# Designing a Minibinder Against a Histone-Fold Protein

The target is a eukaryotic transcription factor CBF/NF-Y/archaeal histone domain-containing protein. Proteins of this family typically use the histone fold to pair with partners and engage DNA.

Target sequence: MKASVPGTAKISKEAKECVQECVSEFISFITSEAAEKCQMEKRKTIGGEDILYAMLTLGFENYAETLKIHLAKLRQVRSEFLYSVG

The binder is a small protein of three helices.

Starting binder sequence: QERRRRREEELASSLKLAAGRAALIAKFKKLIEIINSLQGEEYEKFYEFLLKTVEKISLEFFKENNIDDPEDQEEFVALFSLLIILTIIELQ

Folding the sequences together gives this model.
Amino acid sequence: MKASVPGTAKISKEAKECVQECVSEFISFITSEAAEKCQMEKRKTIGGEDILYAMLTLGFENYAETLKIHLAKLRQVRSEFLYSVG
Amino acid sequence: QERRRRREEELASSLKLAAGRAALIAKFKKLIEIINSLQGEEYEKFYEFLLKTVEKISLEFFKENNIDDPEDQEEFVALFSLLIILTIIELQ
């Protein structure tokens, strides 16, 4: 006879499925728009700017500026590191 | 008549995008209910799973779109993760 021991802190199956659906749909929603812009500009590869553009078009402009600043800072730090090493 | 047809097509496209956004937000509201039911260490495990899920789904995106540069991949994962977290915070 096997006893069940509830009470261990675990992510429920329903929570995992909800996370997977939300993340999958969000990424798909954003990247579909970004891919369309990339194709219209005849570029082969989607970039971070395409994601930012998609966010503005899809009505997430309240987050877009924050992400734009973050992306610029990541690239600036990367560039400054290369300069200081050289 | 042609001008009217173009306007109707633009409106239809805008309504489609708005409907898609609303459906996505509705799914996130269900996720918020789950988050609000979490206690103690469950929060840490939840966000670990969330971020791992972002990484996993991003790999599929990289394959489908031929994104091979590791620096680009890191930027996308960071952007998707931050976007999803900001959406959760905004809806709470």

Every structure and every effect on binding described here comes from computer prediction, not from a laboratory measurement.

The site on the target is a broad, mostly greasy surface. Target residues Cys18, Val19, Cys22, Val23, Phe26, Ile27 and Ile30 line one long helix, and Ile51, Met55, Leu58, Phe60, Tyr63 and Leu67 extend the surface. Charge sits around it: Lys16, Arg75 and Arg78 are basic, while Glu21 and Glu25 are acidic.

In the starting model, binder helix 1 lies along the long target helix, with Leu24, Phe28 and Leu31 facing it. Helix 2 adds Phe49, Leu50, Thr53 and Ile57. Helix 3 brings Phe76, Phe80 and Leu83 to the greasy surface and Glu71 and Glu75 to the arginines.

Each step below alters the parent sequence, meaning the best design so far. A variant replaces the parent only if it is predicted to bind better.

## Step 1: Glu42His

Binder Glu42 sits at the start of helix 2, at the rim, with only slight contact to target Ala9 and Ile11. The Glu42His variant binds the target about equally, probably, so the parent sequence stays. His42 merely grazes target Lys10. A likely reason is that so exposed a position has little to lose.

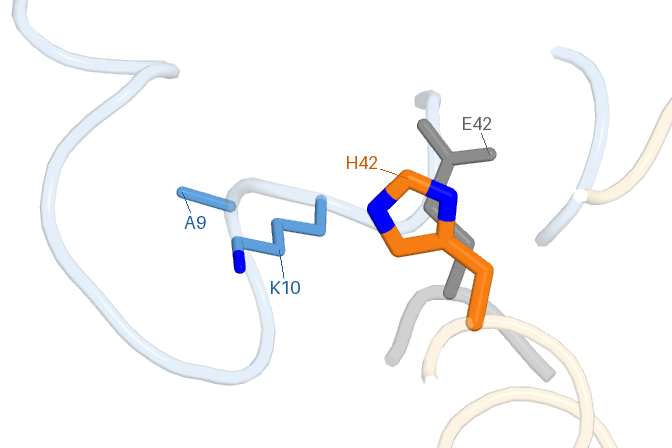
Close-up of Glu42His with target residues Ala9 and Lys10; the old side chain is gray, the new one orange and the target's residues blue. Here and below, any dashes link polar atoms that lie close in one sampled model; the text counts only contacts that most of the models share.

## Step 2: Glu42Ile/Phe49Pro

The first change returns to the rim. The second replaces binder Phe49, in helix 2, which lies against target Lys16, Val19 and Gln20. The binder bearing Glu42Ile/Phe49Pro is predicted to underperform the parent sequence, which is kept. Neither new residue holds a steady contact with the target. Proline generally disrupts helices and is smaller than phenylalanine, so Phe49Pro is the likelier culprit, though the pair is not separated.

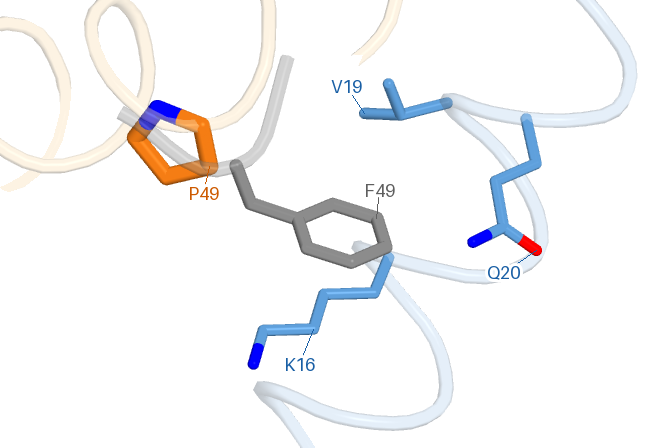
Close-up of Phe49Pro with target residues Lys16, Val19 and Gln20.

## Step 3: Glu71Lys/Glu75Lys/Leu79Ile

All three changes are in helix 3. Binder Glu71 forms a salt bridge with target Arg78, Glu75 pairs with Arg75 and Arg78, and Leu79 rests on Leu67. Looked at Glu71Lys/Glu75Lys/Leu79Ile today. Predicted call: does nothing to binding, and the parent sequence stands. This is surprising, because both salt bridges vanish and Lys75 now sits near two like charges. Ile79 keeps Leu67 and adds Leu71, which may offset some of the loss, but the contacts do not settle it.

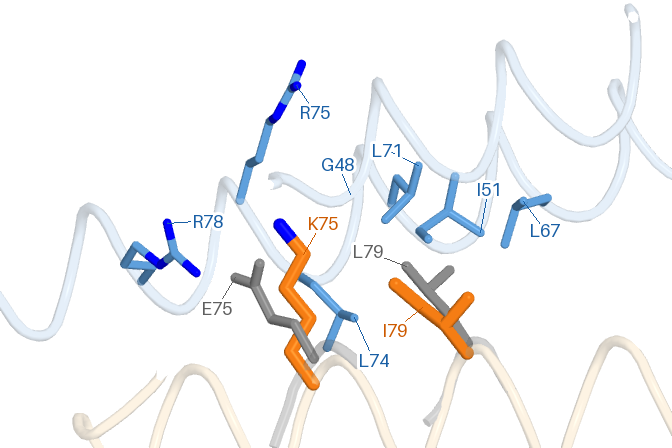
Close-up of Glu75Lys and Leu79Ile with target residues Gly48, Ile51, Leu67, Leu71, Leu74, Arg75 and Arg78.

## Step 4: Lys45Asp/Leu82Met

Binder Lys45, in helix 2, lightly meets target Ala9 and Ile11. Leu82, in helix 3, covers Leu67 and His70. Affinity annotation (Lys45Asp/Leu82Met): no predicted departure from the parent sequence, which carries on. Asp45 contacts Thr8 and Ile11, while Met82 keeps both of leucine's partners. Methionine is about as greasy as leucine, which probably explains why that exchange is quiet.

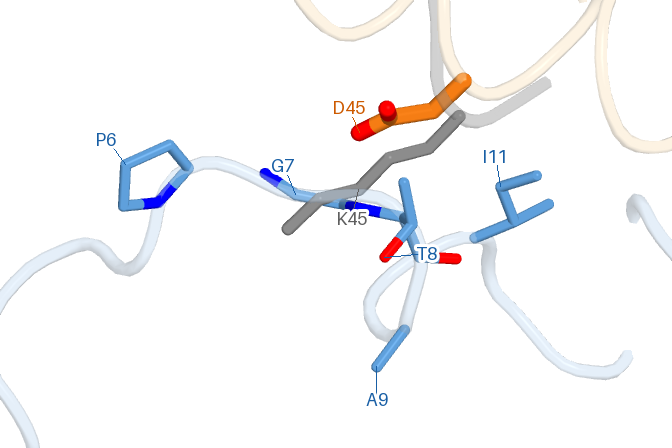
Close-up of Lys45Asp with target residues Pro6, Gly7, Thr8, Ala9 and Ile11.

## Step 5: Phe46Leu/Glu71Gln/Phe76Trp

Binder Phe46, in helix 2, touches target Val19. In helix 3, Glu71 pairs with Arg78, and Phe76 packs against Ile46, Gly47 and Ile51. Carrying Phe46Leu/Glu71Gln/Phe76Trp, the binder is, in relation to the parent sequence, predicted to be unchanged in binding, so nothing is adopted. Leu46 adds Ile11, Gln71 gives up the salt bridge, and Trp76 keeps phenylalanine's neighbors. Gains and losses may cancel, but the trio hides the individual effects.

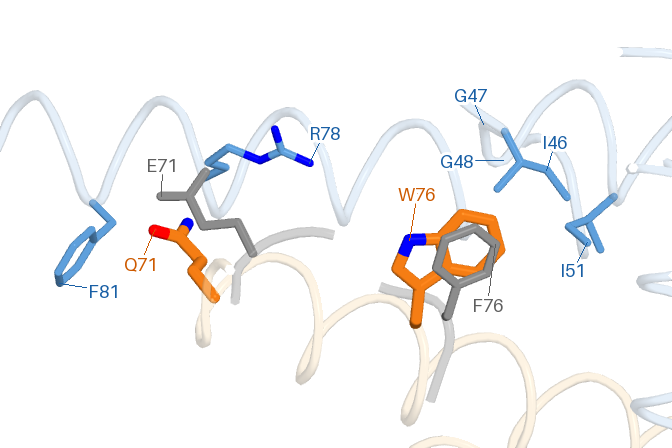
Close-up of Phe76Trp and Glu71Gln with target residues Ile46, Gly47, Gly48, Ile51, Arg78 and Phe81.

## Step 6: Leu82Gln

Binder Leu82 returns, this time alone, with its packing on target Leu67 and His70. It is Leu82Gln whose consequences for binding are reported here: binding holds, by prediction, and the parent sequence is retained. Gln82 still covers Leu67 but leaves His70, while nearby binder Leu86 picks up Thr66 and Leu67. That extra greasy contact may compensate for the more polar side chain.

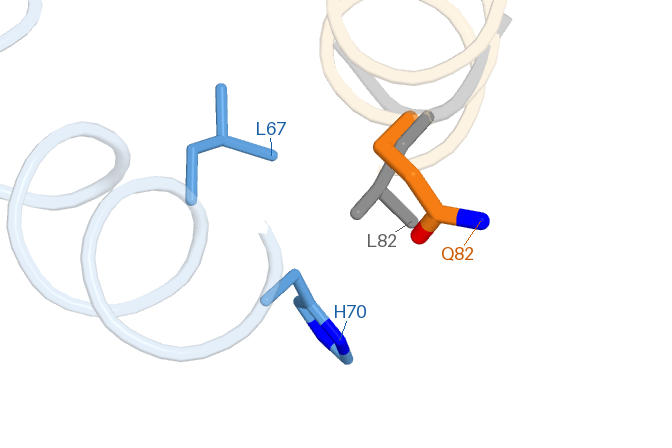
Close-up of Leu82Gln with target residues Leu67 and His70.

## Step 7: Leu17Ile

Binder Leu17, in helix 1, rests on target Leu58. The change keeps the same atoms but moves the branch point closer to the backbone. The Leu17Ile variant binds the target better, probably, and becomes the new parent sequence. Ile17 still packs on Leu58, and Leu86, far away in sequence, gains Thr66. The different side-chain shape may suit the site, but the contacts hardly explain the gain.

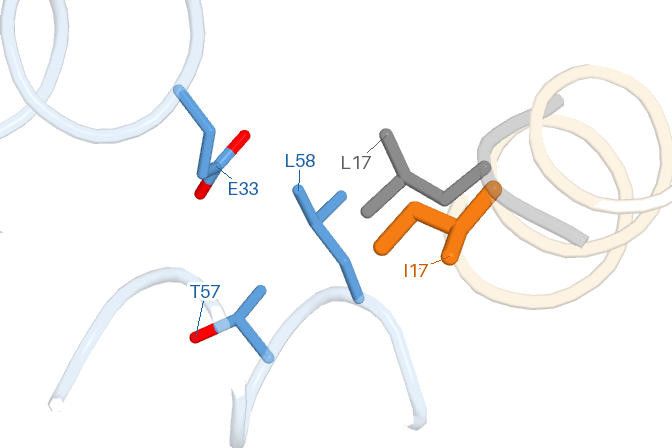
Close-up of Leu17Ile with target residues Glu33, Thr57 and Leu58.

## Step 8: Leu31Tyr/Phe49Val/Glu90Asp

Binder Leu31, in helix 1, packs among target Cys18, Val19 and Cys22. Phe49 covers Ile11, Lys16, Val19 and Gln20. Glu90, near the end of helix 3, hydrogen-bonds to Asn62 and Tyr63. The binder bearing Leu31Tyr/Phe49Val/Glu90Asp is predicted to underperform the parent sequence, which remains. Tyr31 gains a hydrogen bond to Glu21 but loses Val19, Val49 loses Lys16 and Gln20, and Asp90 keeps only Tyr63. Valine's smaller size probably leaves part of the Phe49 patch uncovered, although the blame cannot be divided.

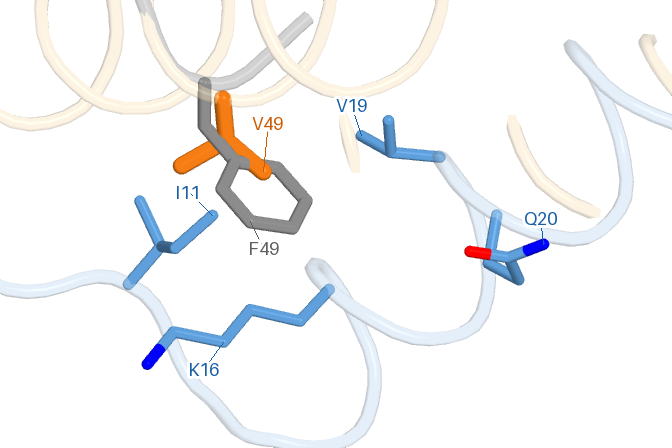
Close-up of Phe49Val with target residues Ile11, Lys16, Val19 and Gln20.

## Step 9: Leu24Met/Phe76Trp

Binder Leu24, in helix 1, packs on target Glu25, Phe26 and Phe29. Phe76Trp appears again, now beside a different partner. Looked at Leu24Met/Phe76Trp today. Predicted call: reduces binding, so the parent sequence is kept. Met24 trades Glu25 for Phe60, and Trp76 keeps its neighbors, but Phe80 loses Ile51 and Leu83 loses Ile30. The bulkier tryptophan may disturb the packing around it; since it was neutral in an earlier combination, this stays tentative.

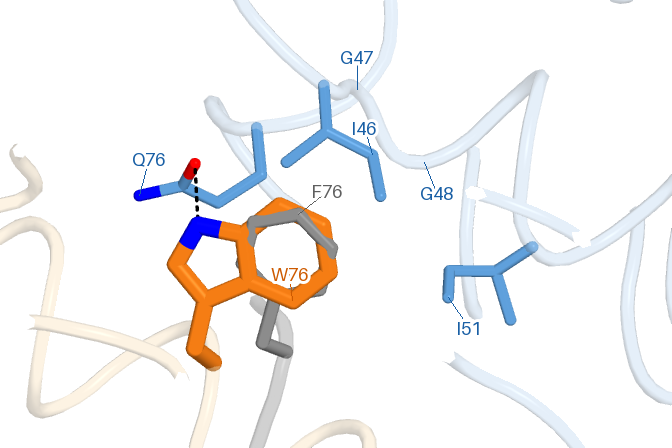
Close-up of Phe76Trp with target residues Ile46, Gly47, Gly48, Ile51 and Gln76.

## Step 10: Glu75Met

Binder Glu75, in helix 3, bridges target Arg75 and Arg78 and also packs on Leu71 and Leu74. Affinity annotation (Glu75Met): no predicted departure from the parent sequence, which carries on. Met75 gives up the charge pairs, keeps both leucines and adds Gly48. Its greasy contact may make up for the lost charge.

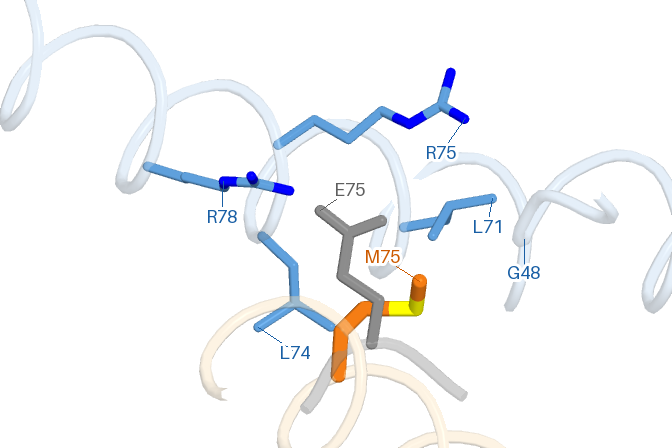
Close-up of Glu75Met with target residues Gly48, Leu71, Leu74, Arg75 and Arg78.

## Step 11: Thr53Ile

Binder Thr53, mid-helix 2, packs on target Val19, Gln20 and Val23. Carrying Thr53Ile, the binder is, in relation to the parent sequence, predicted to be unchanged in binding, and the change is not adopted. Ile53 meets the same three residues, while neighboring Phe49 lets go of Gln20. The extra greasy bulk seems to add little where the contacts already exist.

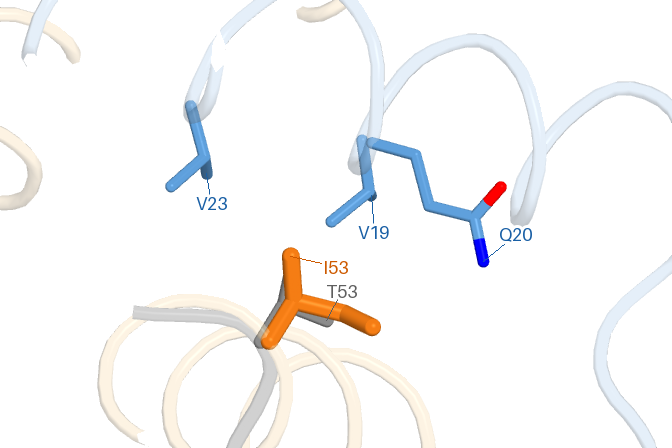
Close-up of Thr53Ile with target residues Val19, Gln20 and Val23.

## Step 12: Gly20Gln/Glu71Asp/Thr87Ile

Binder Gly20, in helix 1, only brushes target Phe29. In helix 3, Glu71 lies against Arg78, and Thr87 touches Phe26 and Tyr63. It is Gly20Gln/Glu71Asp/Thr87Ile whose consequences for binding are reported here: binding improves, by prediction, and this triple becomes the new parent sequence. Gln20 packs on Phe29, Asp71 forms a salt bridge with Arg78, and Ile87 contacts Phe60 and Tyr63. Greater greasy cover over the aromatic residues may help, but the three contributions remain unseparated.

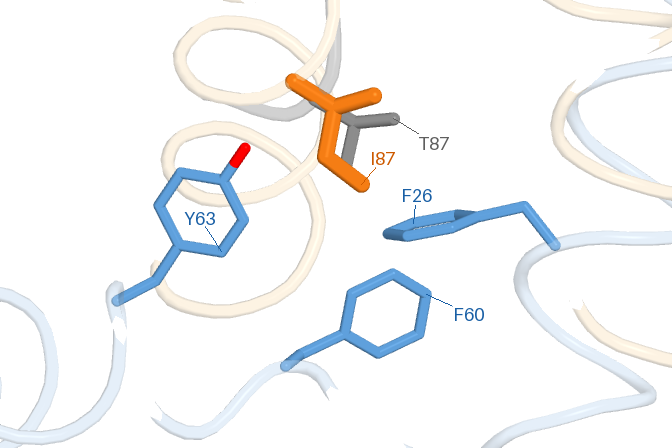
Close-up of Thr87Ile with target residues Phe26, Phe60 and Tyr63.

## Step 13: Glu75Leu/Ile84Trp

Binder Glu75 again bridges target Arg75 and Arg78, and Ile84, also in helix 3, packs on Phe26. The Glu75Leu/Ile84Trp variant binds the target far worse, probably, and the parent sequence stays. Leu75 keeps Leu71 and Leu74 without the charge pairs. Trp84 reaches Cys22, Val23 and Phe26, yet Phe80 loses Phe26. As other uncharged or even basic residues at 75 proved tolerable, the large tryptophan is the stronger suspect, though unproven.

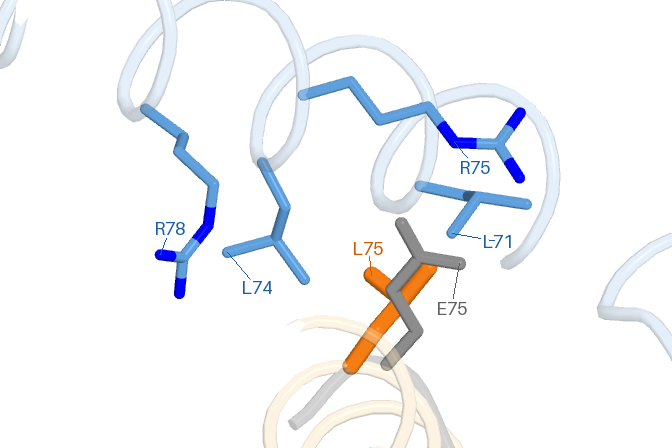
Close-up of Glu75Leu with target residues Leu71, Leu74, Arg75 and Arg78.

## Step 14: Val54Leu

Binder Val54, in helix 2, packs on target Val23. The binder bearing Val54Leu is predicted to perform like the parent sequence, which is retained. Leu54 makes the same contact. Both side chains are greasy, so the slight increase in size probably matters little here.

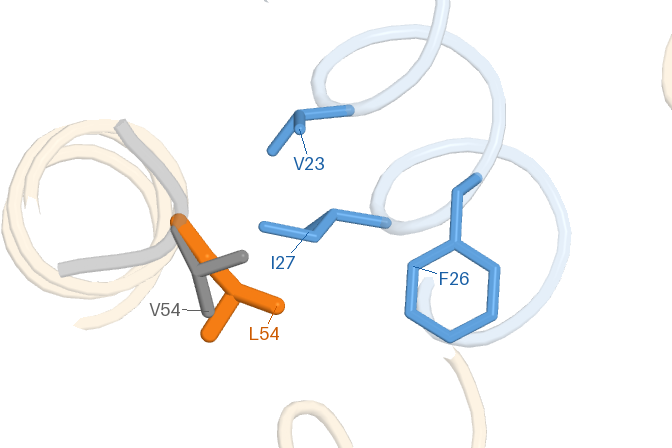
Close-up of Val54Leu with target residues Val23, Phe26 and Ile27.

## Step 15: Ala78Glu

Binder Ala78, in helix 3, only skims target His70 and Leu74. Looked at Ala78Glu today. Predicted call: does nothing to binding, and the parent sequence stands. Glu78 hydrogen-bonds to His70 and packs on Leu74. At an edge, a new polar contact may merely repay the cost of pulling a charged group away from water.

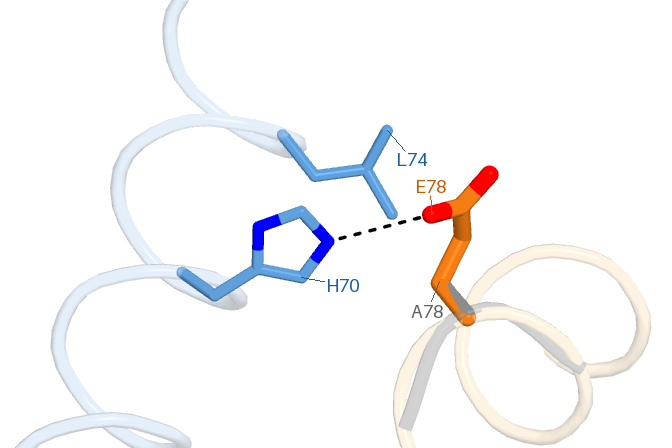
Close-up of Ala78Glu with target residues His70 and Leu74.

## Step 16: Phe76Ile/Glu90Asp

Binder Phe76 packs on target Ile46, Gly47, Gly48 and Ile51, and Glu90 hydrogen-bonds to Tyr63. Affinity annotation (Phe76Ile/Glu90Asp): predicted improvement over the parent sequence, so both changes are carried forward. Ile76 keeps Gly47 and Ile51, while binder Leu79 gains Gly48 and Ile67 gains Ile46. Asp90 keeps its hydrogen bond and packs on Tyr63. The smaller residue at 76 may let its neighbors settle closer, but the pair is untested separately.

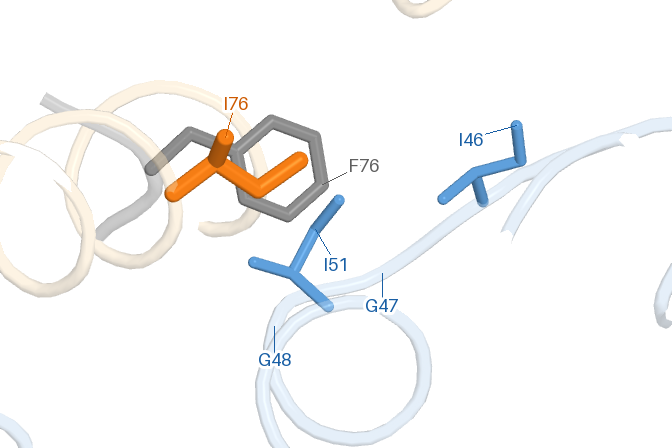
Close-up of Phe76Ile with target residues Ile46, Gly47, Gly48 and Ile51.

## The Final Design

The last parent sequence is the overall best. It carries Leu17Ile, Gly20Gln, Glu71Asp, Phe76Ile, Thr87Ile and Glu90Asp, and is predicted to bind far better than the starting design.

Final binder sequence: QERRRRREEELASSLKIAAQRAALIAKFKKLIEIINSLQGEEYEKFYEFLLKTVEKISLEFFKENNIDDPDDQEEIVALFSLLIILIIIDLQ

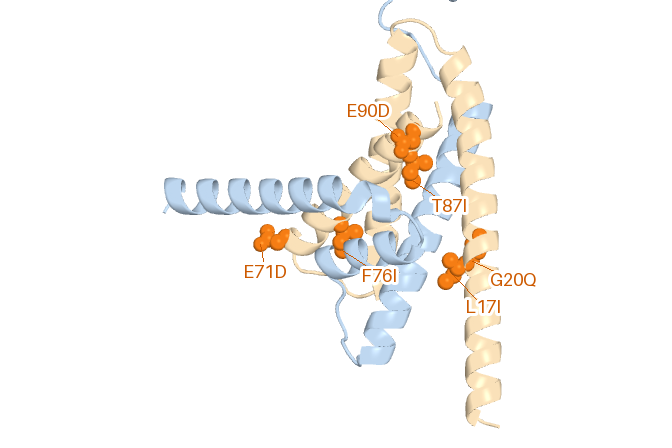
The whole final complex, with the target pale blue, the binder pale orange and the side chains that differ from the start shown as orange spheres.

## What This Target Wants From a Binder

The predictions favor a continuous greasy face across all three helices. In the final model, Leu24, Phe28 and Leu31 of helix 1, Phe49, Leu50 and Ile57 of helix 2, and Phe80 and Leu83 of helix 3 carry much of it. Most of these were never changed alone, so their importance is read from the contacts.

Shape matters as well as greasiness. Position 17 favors isoleucine over leucine, the clearest single result. Position 49 appears to want a large aromatic: both proline and valine appear in weaker combinations. Position 76 seems to accept isoleucine well, while tryptophan gives mixed results. Isoleucine at 87 and glutamine at 20 belong to a successful trio, so their separate value is open.

Charge is useful but less decisive than it looks. Acidic residues at 71 and 75 suit target Arg75 and Arg78, yet variants lacking those salt bridges can hold level. Positions 42, 45, 78 and 82 tolerate the changes tried, as do 53 and 54, making them poor places to expect large gains.

What to avoid, on these predictions, is proline or a small residue at 49, and, more tentatively, tryptophan at 84. A new contact alone is no promise of a better binder.